The target is an intracellular protease of the PfpI family from Ignicoccus.

Target sequence: MRAVILVGPMVDEYEVVVPYSLFKAYGFEVDIASFKAGEEVVGKRGVKLELVPNKSFSELKADEYDAVIIAGGYAPDKVRRDENVKRFVREMYEKGKLVLSICHGGWVLISAGVAKGKKVTGSKGIWDDLRNAGAEPVDEPLVIDGNVVSVKTWREFDHLIKNFDKVLKAIKGTSG

Starting minibinder: MKKLEELEKKYRKKKKKVILKAVKFMREKDGGDDDDDPKEVTRKIIIAILKIIDKFVKFIKKIKKKD

The two are predicted to dock like this:
Amino acid sequence: MRAVILVGPMVDEYEVVVPYSLFKAYGFEVDIASFKAGEEVVGKRGVKLELVPNKSFSELKADEYDAVIIAGGYAPDKVRRDENVKRFVREMYEKGKLVLSICHGGWVLISAGVAKGKKVTGSKGIWDDLRNAGAEPVDEPLVIDGNVVSVKTWREFDHLIKNFDKVLKAIKGTSG
Amino acid sequence: MKKLEELEKKYRKKKKKVILKAVKFMREKDGGDDDDDPKEVTRKIIIAILKIIDKFVKFIKKIKKKD
């Protein structure tokens, strides 16, 4: 099984390293994707990610992945504009693959056109945007709605970790 | 093959506990928004988590090669 984490400048480093570690612990191959492969990313905490992107957004093909993770911070404001990201996230959603949104990651759900009609959590700073896009923001640490899963922030990752078996069931076992 | 899957599941539970402890530590050191954390403490936490996971992955790969 393969997963990809979408990152960009000013990403929350905790929202990259913790999901990376969790998916790896579950036996996933985990890619890090950004605007350019091979370039180091500096997160919102001013720290270089030790996880240098090995994929560019333009290389992403939904058939090659079982999960996409949208890390938060400020990065989603720029990541959501990329046409490859919008297409990739929409295709992952349409194929019944796991779409995991963290914090401001819901901006990417909106731009990809996959938020409408979904219950989603995330940073309260995006809740008006979620609502205006036809989603229902929910004040819960972790929300599972079909194959769209969302977490408020890294501070609620205890809920993600403890419920990760349930989160992975959001990947359709019969869809291939 | 089934023995390897059981070993992976056992170590997975152990690694989840380590990751959970790291998150709890991050919450205690980051007393609010993350603006006040020293960069070096954050970097050390990130590196420590990645080293633990890297050791686990290398161990599992070693066992798979032996089989």
């Amino acid at each position: 099984m393969r997963a990809v984490i979408l990152v960009g400048p000013m990403v929350d480093e905790y929202e990259v390293v913790v999901p990376y570690s969790l998916f790896k612990a579950y036996g996933f191959e985990v890619d890090i994707a950004s605007f350019k492969a091979g370039e180091e990313v500096v997160g919102k905490r001013g720290v270089k990610l030790e996880l240098v992107p090995n994929k560019s957004f333009s290389e992403l093909k939904a058939d090659e992945y079982d999960a996409v993770i949208i890390a938060g911070g400020y990065a989603p404001d720029k990541v959501r504009r990329d046409e490859n990201v919008k297409r990739f996230v929409r295709e992952m959603y349409e194929k019944g693959k796991l779409v995991l949104s963290i914090c401001h990651g819901g901006w990417v759900l909106i731009s990809a056109g996959v938020a409408k009609g979904k219950k989603v959590t995330g940073s309260k700073g995006i809740w008006d945007d979620l609502r205006n896009a036809g989603a229902e923001p929910v004040d819960e640490p972790l929300v599972i709605d079909g194959n769209v899963v969302s977490v408020k922030t890294w501070r609620e990752f205890d809920h993600l970790i403890k419920n990760f078996d349930k989160v992975l069931k959001a990947i359709k076992g019969t869809s291939g | 093959m089934k023995k390897l899957e059981e070993l992976e599941k056992k170590y997975r539970k152990k690694k989840k506990k380590v990751i959970l402890k790291a998150v709890k530590f991050m919450r205690e050191k980051d007393g609010g928004d993350d603006d006040d954390d020293p960069k070096e403490v954050t970097r050390k936490i990130i590196i420590a988590i990645l080293k633990i996971i890297d050791k686990f992955v290398k161990f599992i790969k070693k066992i798979k090669k032996k089989d």

Nothing here comes from a binding measurement; every structure and outcome is predicted.

## Step 1

Arg43Lys/Ile49Leu alters the binder's second helix, where Arg43 rests against target Val47 and Ile49 against target Val17. The predicted outcome for engagement of the target is an improvement, and the variant becomes the incumbent.

Lys43 only grazes target Val47, Leu49 moves to target Val18 and Ser21, and binder Val57 picks up target Lys24. Leucine branches farther from the backbone and may fit better, though neither mutation is tested alone.

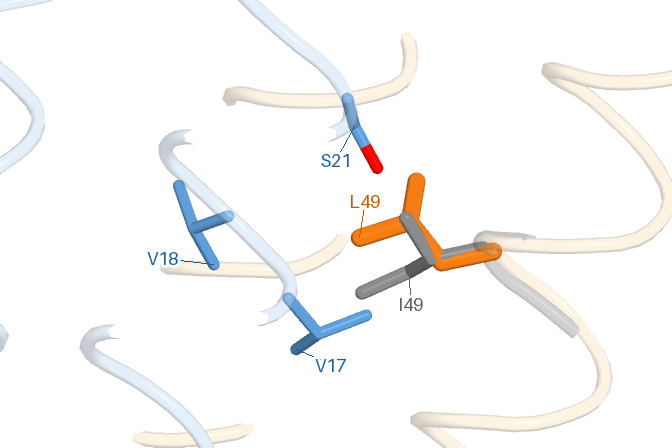
Ile49Leu, with the old side chain gray, the new one orange, and target Val17, Val18 and Ser21 blue. Each close-up shows one of several predicted models, with close polar atoms joined by dashes; the discussion ignores those that don't recur across predictions.

## Step 2

Glu6Arg/Val23Leu/Met26Gln falls in the first helix. Glu6 has no lasting contact, Val23 touches target Val18 and Phe157, and Met26 lies against target Tyr14, Val18 and Trp154. Versus the incumbent, this variant is probably a much weaker binder.

No reliable pose emerges. A polar amide may suit methionine's largely nonpolar site poorly.

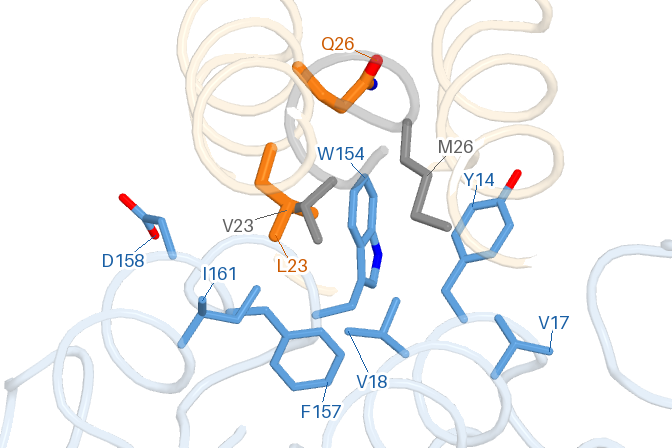
Val23Leu and Met26Gln near target Tyr14, Val18, Trp154 and Phe157.

## Step 3

Leu20Trp/Leu49Met replaces a leucine on each helix. Leu20 meets target Asp158, Ile161 and Lys162, and Leu49 meets target Val18 and Ser21. In summary, predicted binding heads sharply downward.

Trp20 loses target Lys162 and Met49 loses target Ser21, while binder Lys15 gains target Ala25. The bulky ring or the flexible methionine may fit less snugly than leucine.

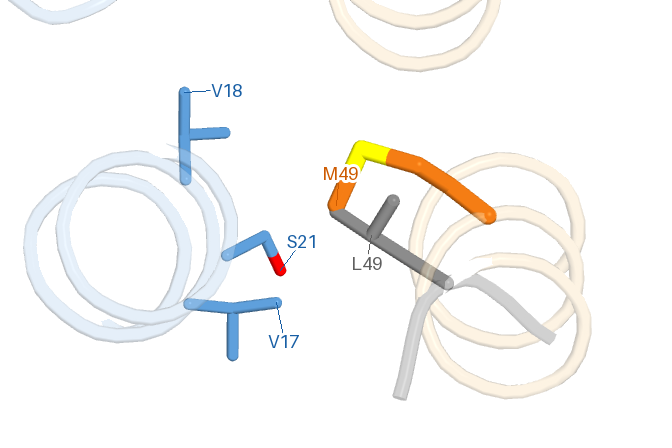
Leu49Met beside target Val17, Val18 and Ser21.

## Step 4

Arg12Tyr/Lys15Arg/Ile46Lys spans both helices. Arg12 leans on target Ala25 and Tyr26, Lys15 brushes that same alanine, and Ile46 touches target Glu13, Val17 and Glu50. When these mutations are applied, contact with the target should weaken greatly.

The binder cannot be placed with confidence. Crowding around target Ala25, or a charge beside target Val17, could be responsible.

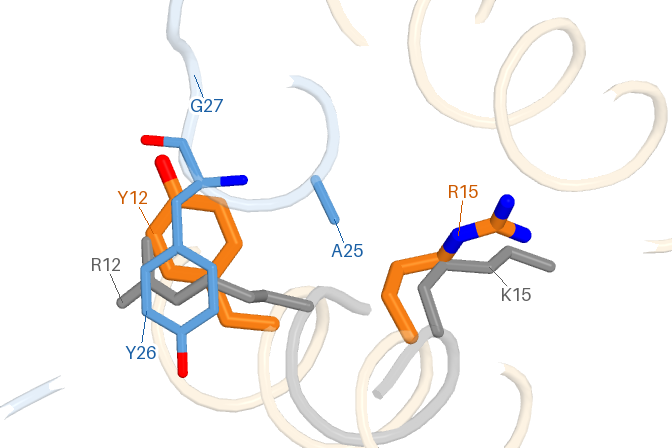
Arg12Tyr and Lys15Arg near target Ala25, Tyr26 and Gly27.

## Step 5

Val23Leu/Lys44Glu enlarges the side chain facing target Val18 and Phe157 and reverses the charge of a second-helix residue with no regular target contact. With this pair included, the binder is expected to underperform the incumbent badly.

Its placement is uncertain, so contacts offer no explanation. Leu23 has now appeared in two losses, but never alone.

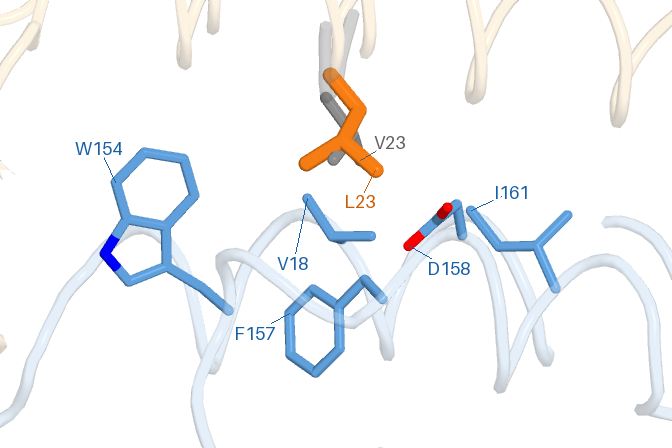
Val23Leu among target Val18, Trp154, Phe157, Asp158 and Ile161.

## Step 6

Lys15Glu/Met26Ser/Arg27Glu changes the first helix. Lys15 skims target Ala25, and Met26 covers target Tyr14, Val18 and Trp154. Arg27 touches target Trp154 and Arg155, hydrogen-bonds to the latter's backbone, and forms a salt bridge with target Asp158. The combination probably impairs binding severely.

There is no dependable pose. Serine would leave much of methionine's space empty, and Glu27 could repel target Asp158.

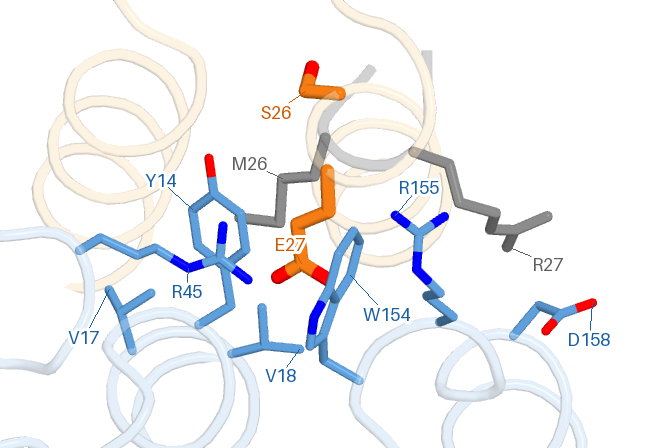
Met26Ser and Arg27Glu, laid onto the incumbent's pose, near target Tyr14, Trp154, Arg155 and Asp158.

## Step 7

Met26Gln/Ile46Ser makes two binder side chains polar. Met26 adjoins target Tyr14, Val18 and Trp154, and Ile46 adjoins target Glu13, Val17 and Glu50. The computed outcome for engagement is a large loss.

The complex is too uncertain to read. Met26 is the stronger suspect, since every variant replacing it so far has fared badly.

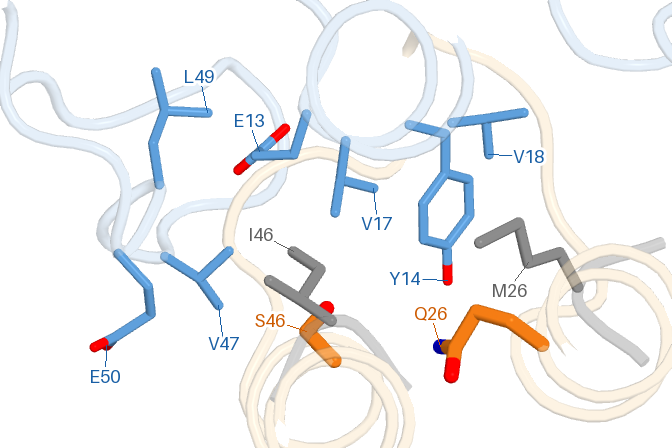
Ile46Ser and Met26Gln, overlaid on the incumbent's pose, with target Glu13, Tyr14, Val17, Val18 and Glu50.

## Step 8

Met26Pro/Arg27Met replaces the binder's two neighbors against target Trp154, one of which also pairs with target Asp158. Versus the incumbent, the variant probably binds far more weakly.

No trustworthy arrangement is found. Proline lacks the backbone NH a helix needs and may distort the first helix, while Met27 cannot form a salt bridge.

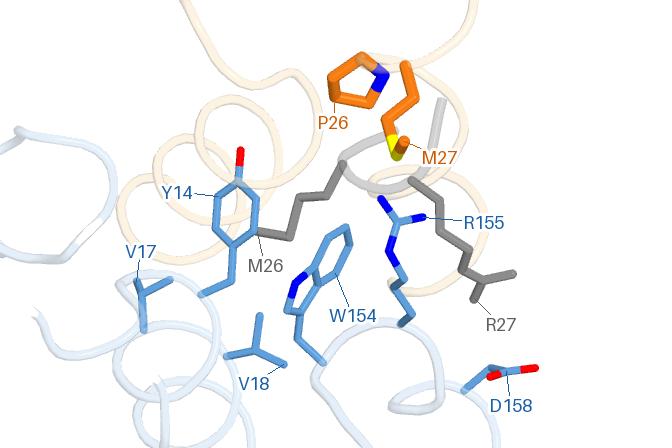
Met26Pro and Arg27Met, superposed on the incumbent's pose, near target Tyr14, Trp154, Arg155 and Asp158.

## Step 9

Arg12Lys/Lys15Arg/Arg27Ser alters three basic residues of the first helix. Arg12 touches target Ala25 and Tyr26, Lys15 grazes target Ala25, and Arg27 engages target Trp154, Arg155 and Asp158. In summary, the predicted direction of binding is downward.

Lys12 lets go, while Arg15 takes over its partners and hydrogen-bonds to the backbone of target Ala25. Ser27 keeps only a faint touch on target Trp154, and binder Lys16 loses its hydrogen bond to the backbone of target Ile161. The lost polar links probably outweigh the new one.

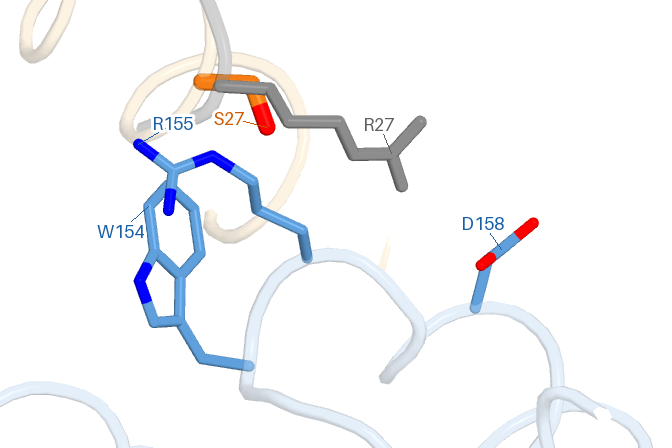
Arg27Ser beside target Trp154, Arg155 and Asp158.

## Step 10

Leu49Phe/Phe56Tyr enlarges two second-helix residues, with Leu49 facing target Val18 and Ser21, and Phe56 facing target Ala25. When both are applied, contact with the target should weaken considerably.

No convincing pose remains. A rigid ring at 49 may be too bulky for the target's helix surface, although the added hydroxyl at 56 could also matter.

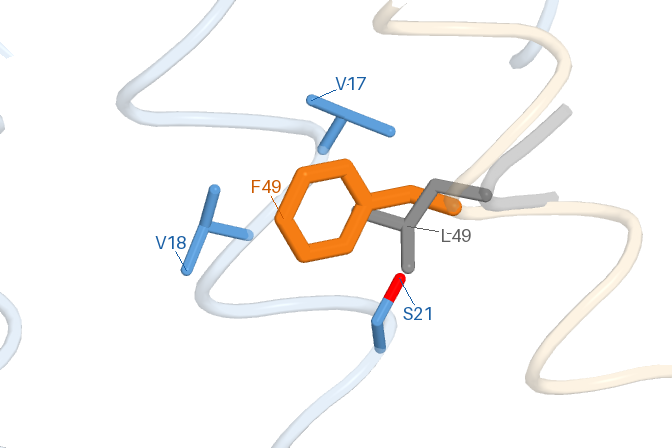
Leu49Phe next to target Val17, Val18 and Ser21.

## Step 11

Val23Leu/Ile46Ser/Val57Glu involves both helices. Val23 contacts target Val18 and Phe157, Ile46 contacts target Glu13, Val17 and Glu50, and Val57 contacts target Lys24. With all three included, the binder is predicted to outbind the incumbent, and it takes that place.

Leu23 reaches target Trp154, Phe157 and Asp158, Ser46 keeps only target Val17, and Glu57 forms a salt bridge with target Lys24. Binder Lys15, Thr42 and Lys43 gain contact with target Ala25, Glu13 and Val47 respectively, while binder Phe56 leaves target Ala25. The charge pair is a plausible contributor, though not isolated. Leu23 and Ser46 are evidently tolerated here, so their earlier losses likely depended on the accompanying mutations.

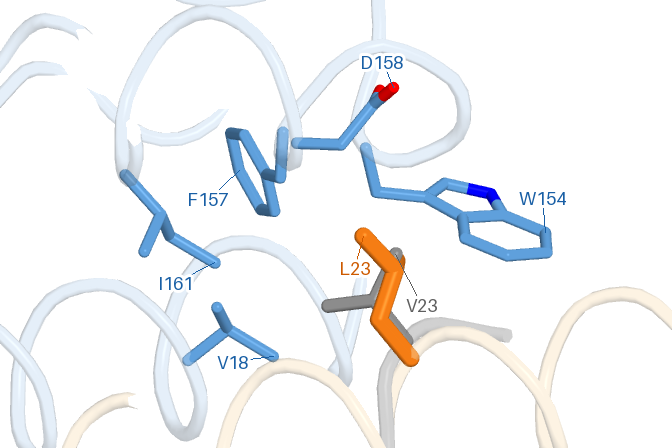
Val23Leu with target Val18, Trp154, Phe157, Asp158 and Ile161.

## Step 12

Lys13Gln/Lys16Leu/Met26Gln returns to the first helix. Lys13 has no persistent partner, Lys16 touches and hydrogen-bonds to both target Tyr26 and Ile161 (the latter through its backbone), and Met26 sits against target Tyr14, Val18 and Trp154. The set probably impairs binding heavily.

The pose is unresolved. Leucine's side chain cannot make either hydrogen bond, which may compound the removal of Met26.

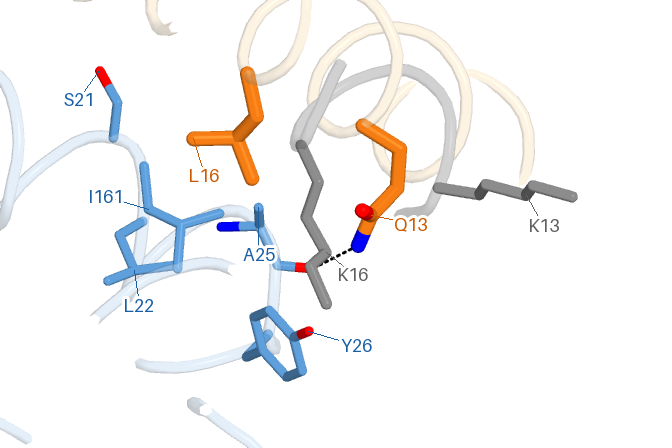
Lys16Leu and Lys13Gln near target Ala25, Tyr26 and Ile161.

## Step 13

Ile19Leu/Arg27Lys makes two conservative swaps in the first helix. Ile19 touches target Ser21, Leu22 and Ile161, while Arg27 engages target Trp154, Asp158 and the backbone of Arg155. The modelled outcome for engagement is a large loss.

Leu19 drops target Ile161, yet Lys27 retains both the salt bridge and the hydrogen bond. Small contacts elsewhere come and go. Side-chain shape may matter, but the contacts do not explain so large a fall.

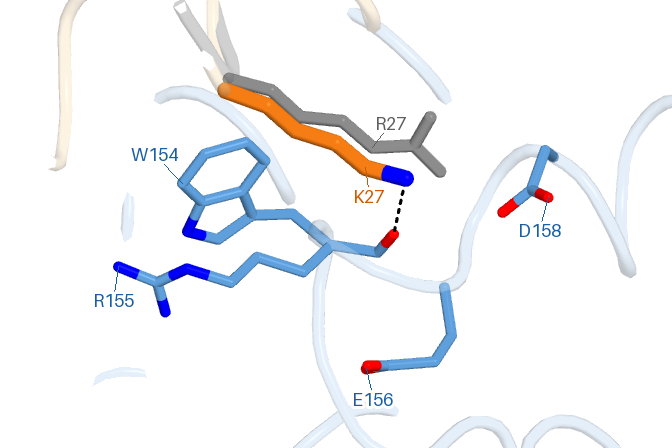
Arg27Lys with target Trp154, Arg155, Glu156 and Asp158.

## Step 14

Tyr11Gln/Lys16Leu/Met26Gln changes three first-helix residues. Tyr11 makes no stable contact, Lys16 hydrogen-bonds to target Tyr26 and Ile161, and Met26 meets target Tyr14, Val18 and Trp154. Versus the incumbent, this is probably a far weaker binder.

The pose shifts, and Gln11 stays clear of the target. Leu16 touches only target Ile161, with neither hydrogen bond. Gln26 keeps target Trp154 and hydrogen-bonds to target Tyr14, but leaves target Val18. That new bond seems a poor trade for the lost anchoring.

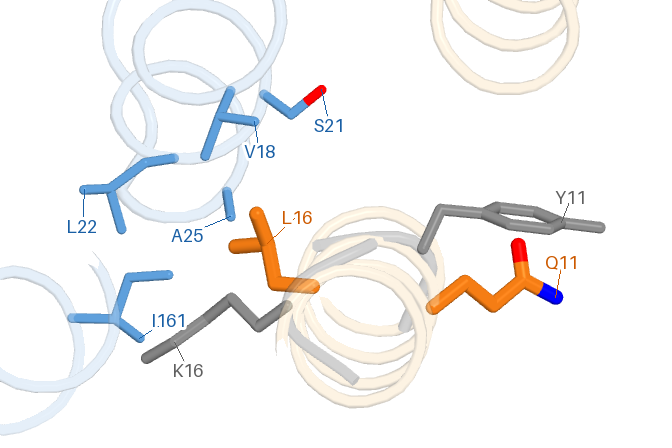
Lys16Leu and Tyr11Gln near target Ser21, Leu22, Ala25 and Ile161, with the old binder laid onto the new pose.

## Step 15

Tyr11Gln/Lys15Val/Ala22Ser also lies in the first helix. Only Lys15 has a steady partner, target Ala25. In summary, predicted binding moves upward, and the variant becomes the incumbent.

Val15 keeps that contact, while Gln11 and Ser22 remain unengaged. Binder Arg12, Leu20 and Ile45 gain target Ala25, Lys162 and Tyr14 respectively; binder Ile19, Ser46 and Leu49 lose target Leu22, Val17 and Ser21. Compact, nonpolar valine may suit the alanine, but the contacts single out no cause.

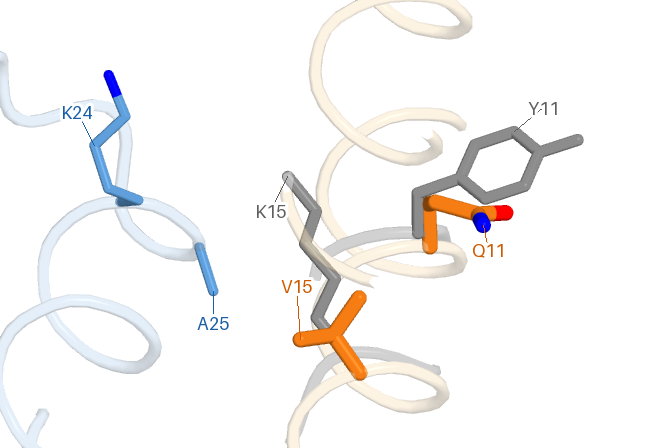
Lys15Val and Tyr11Gln near target Lys24 and Ala25.

## What the predictions favor

The best design carries the mutations of steps 1, 11 and 15. Its modelled interface is confident, and it is predicted to bind far better than the start.

Final sequence: MKKLEELEKKQRKKVKKVILKSLKFMREKDGGDDDDDPKEVTKKISIALLKIIDKFEKFIKKIKKKD

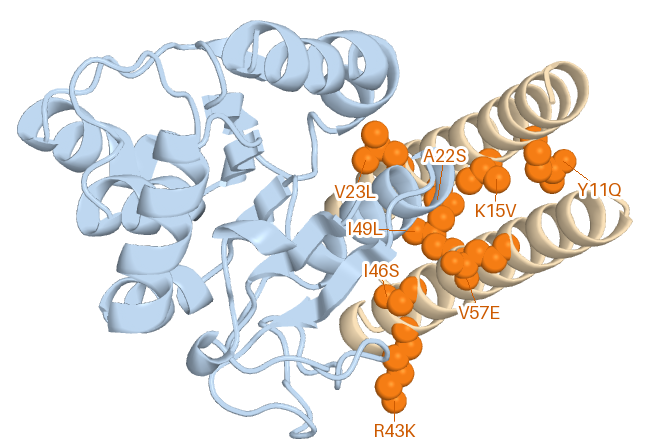
The final complex, with the target pale blue, the binder pale orange, and side chains that differ from the start as orange spheres.

The predictions favor two helices with a nonpolar center. On the first, Met26 covers target Tyr14, Val18 and Trp154, Leu23 meets target Trp154 and Phe157, and Ile19 and Leu20 meet target Ile161. On the second, Leu49 and Leu50 cover target Val17, with Ile53 against target Ser21 and Lys24. Binder Val15 and Phe56 both lie against target Ala25.

Around that center, they favor long polar side chains with matching partners. Binder Arg27 pairs with target Asp158, Asp30 with target Arg155, and Glu57 with target Lys24. Binder Lys16 hydrogen-bonds to target Tyr26 and the Ile161 backbone, Arg12 to the target Ala25 backbone, and Thr42 to target Tyr14.

They disfavor polar residues or proline at binder position 26, leucine at 16, aromatic bulk at 20 or 49, and replacing Arg27. Even the mild pairing of Leu19 with Lys27 fares badly. Because every step combines mutations, these preferences are inferences, best supported at positions 26 and 27, where varied replacements all accompany predicted losses.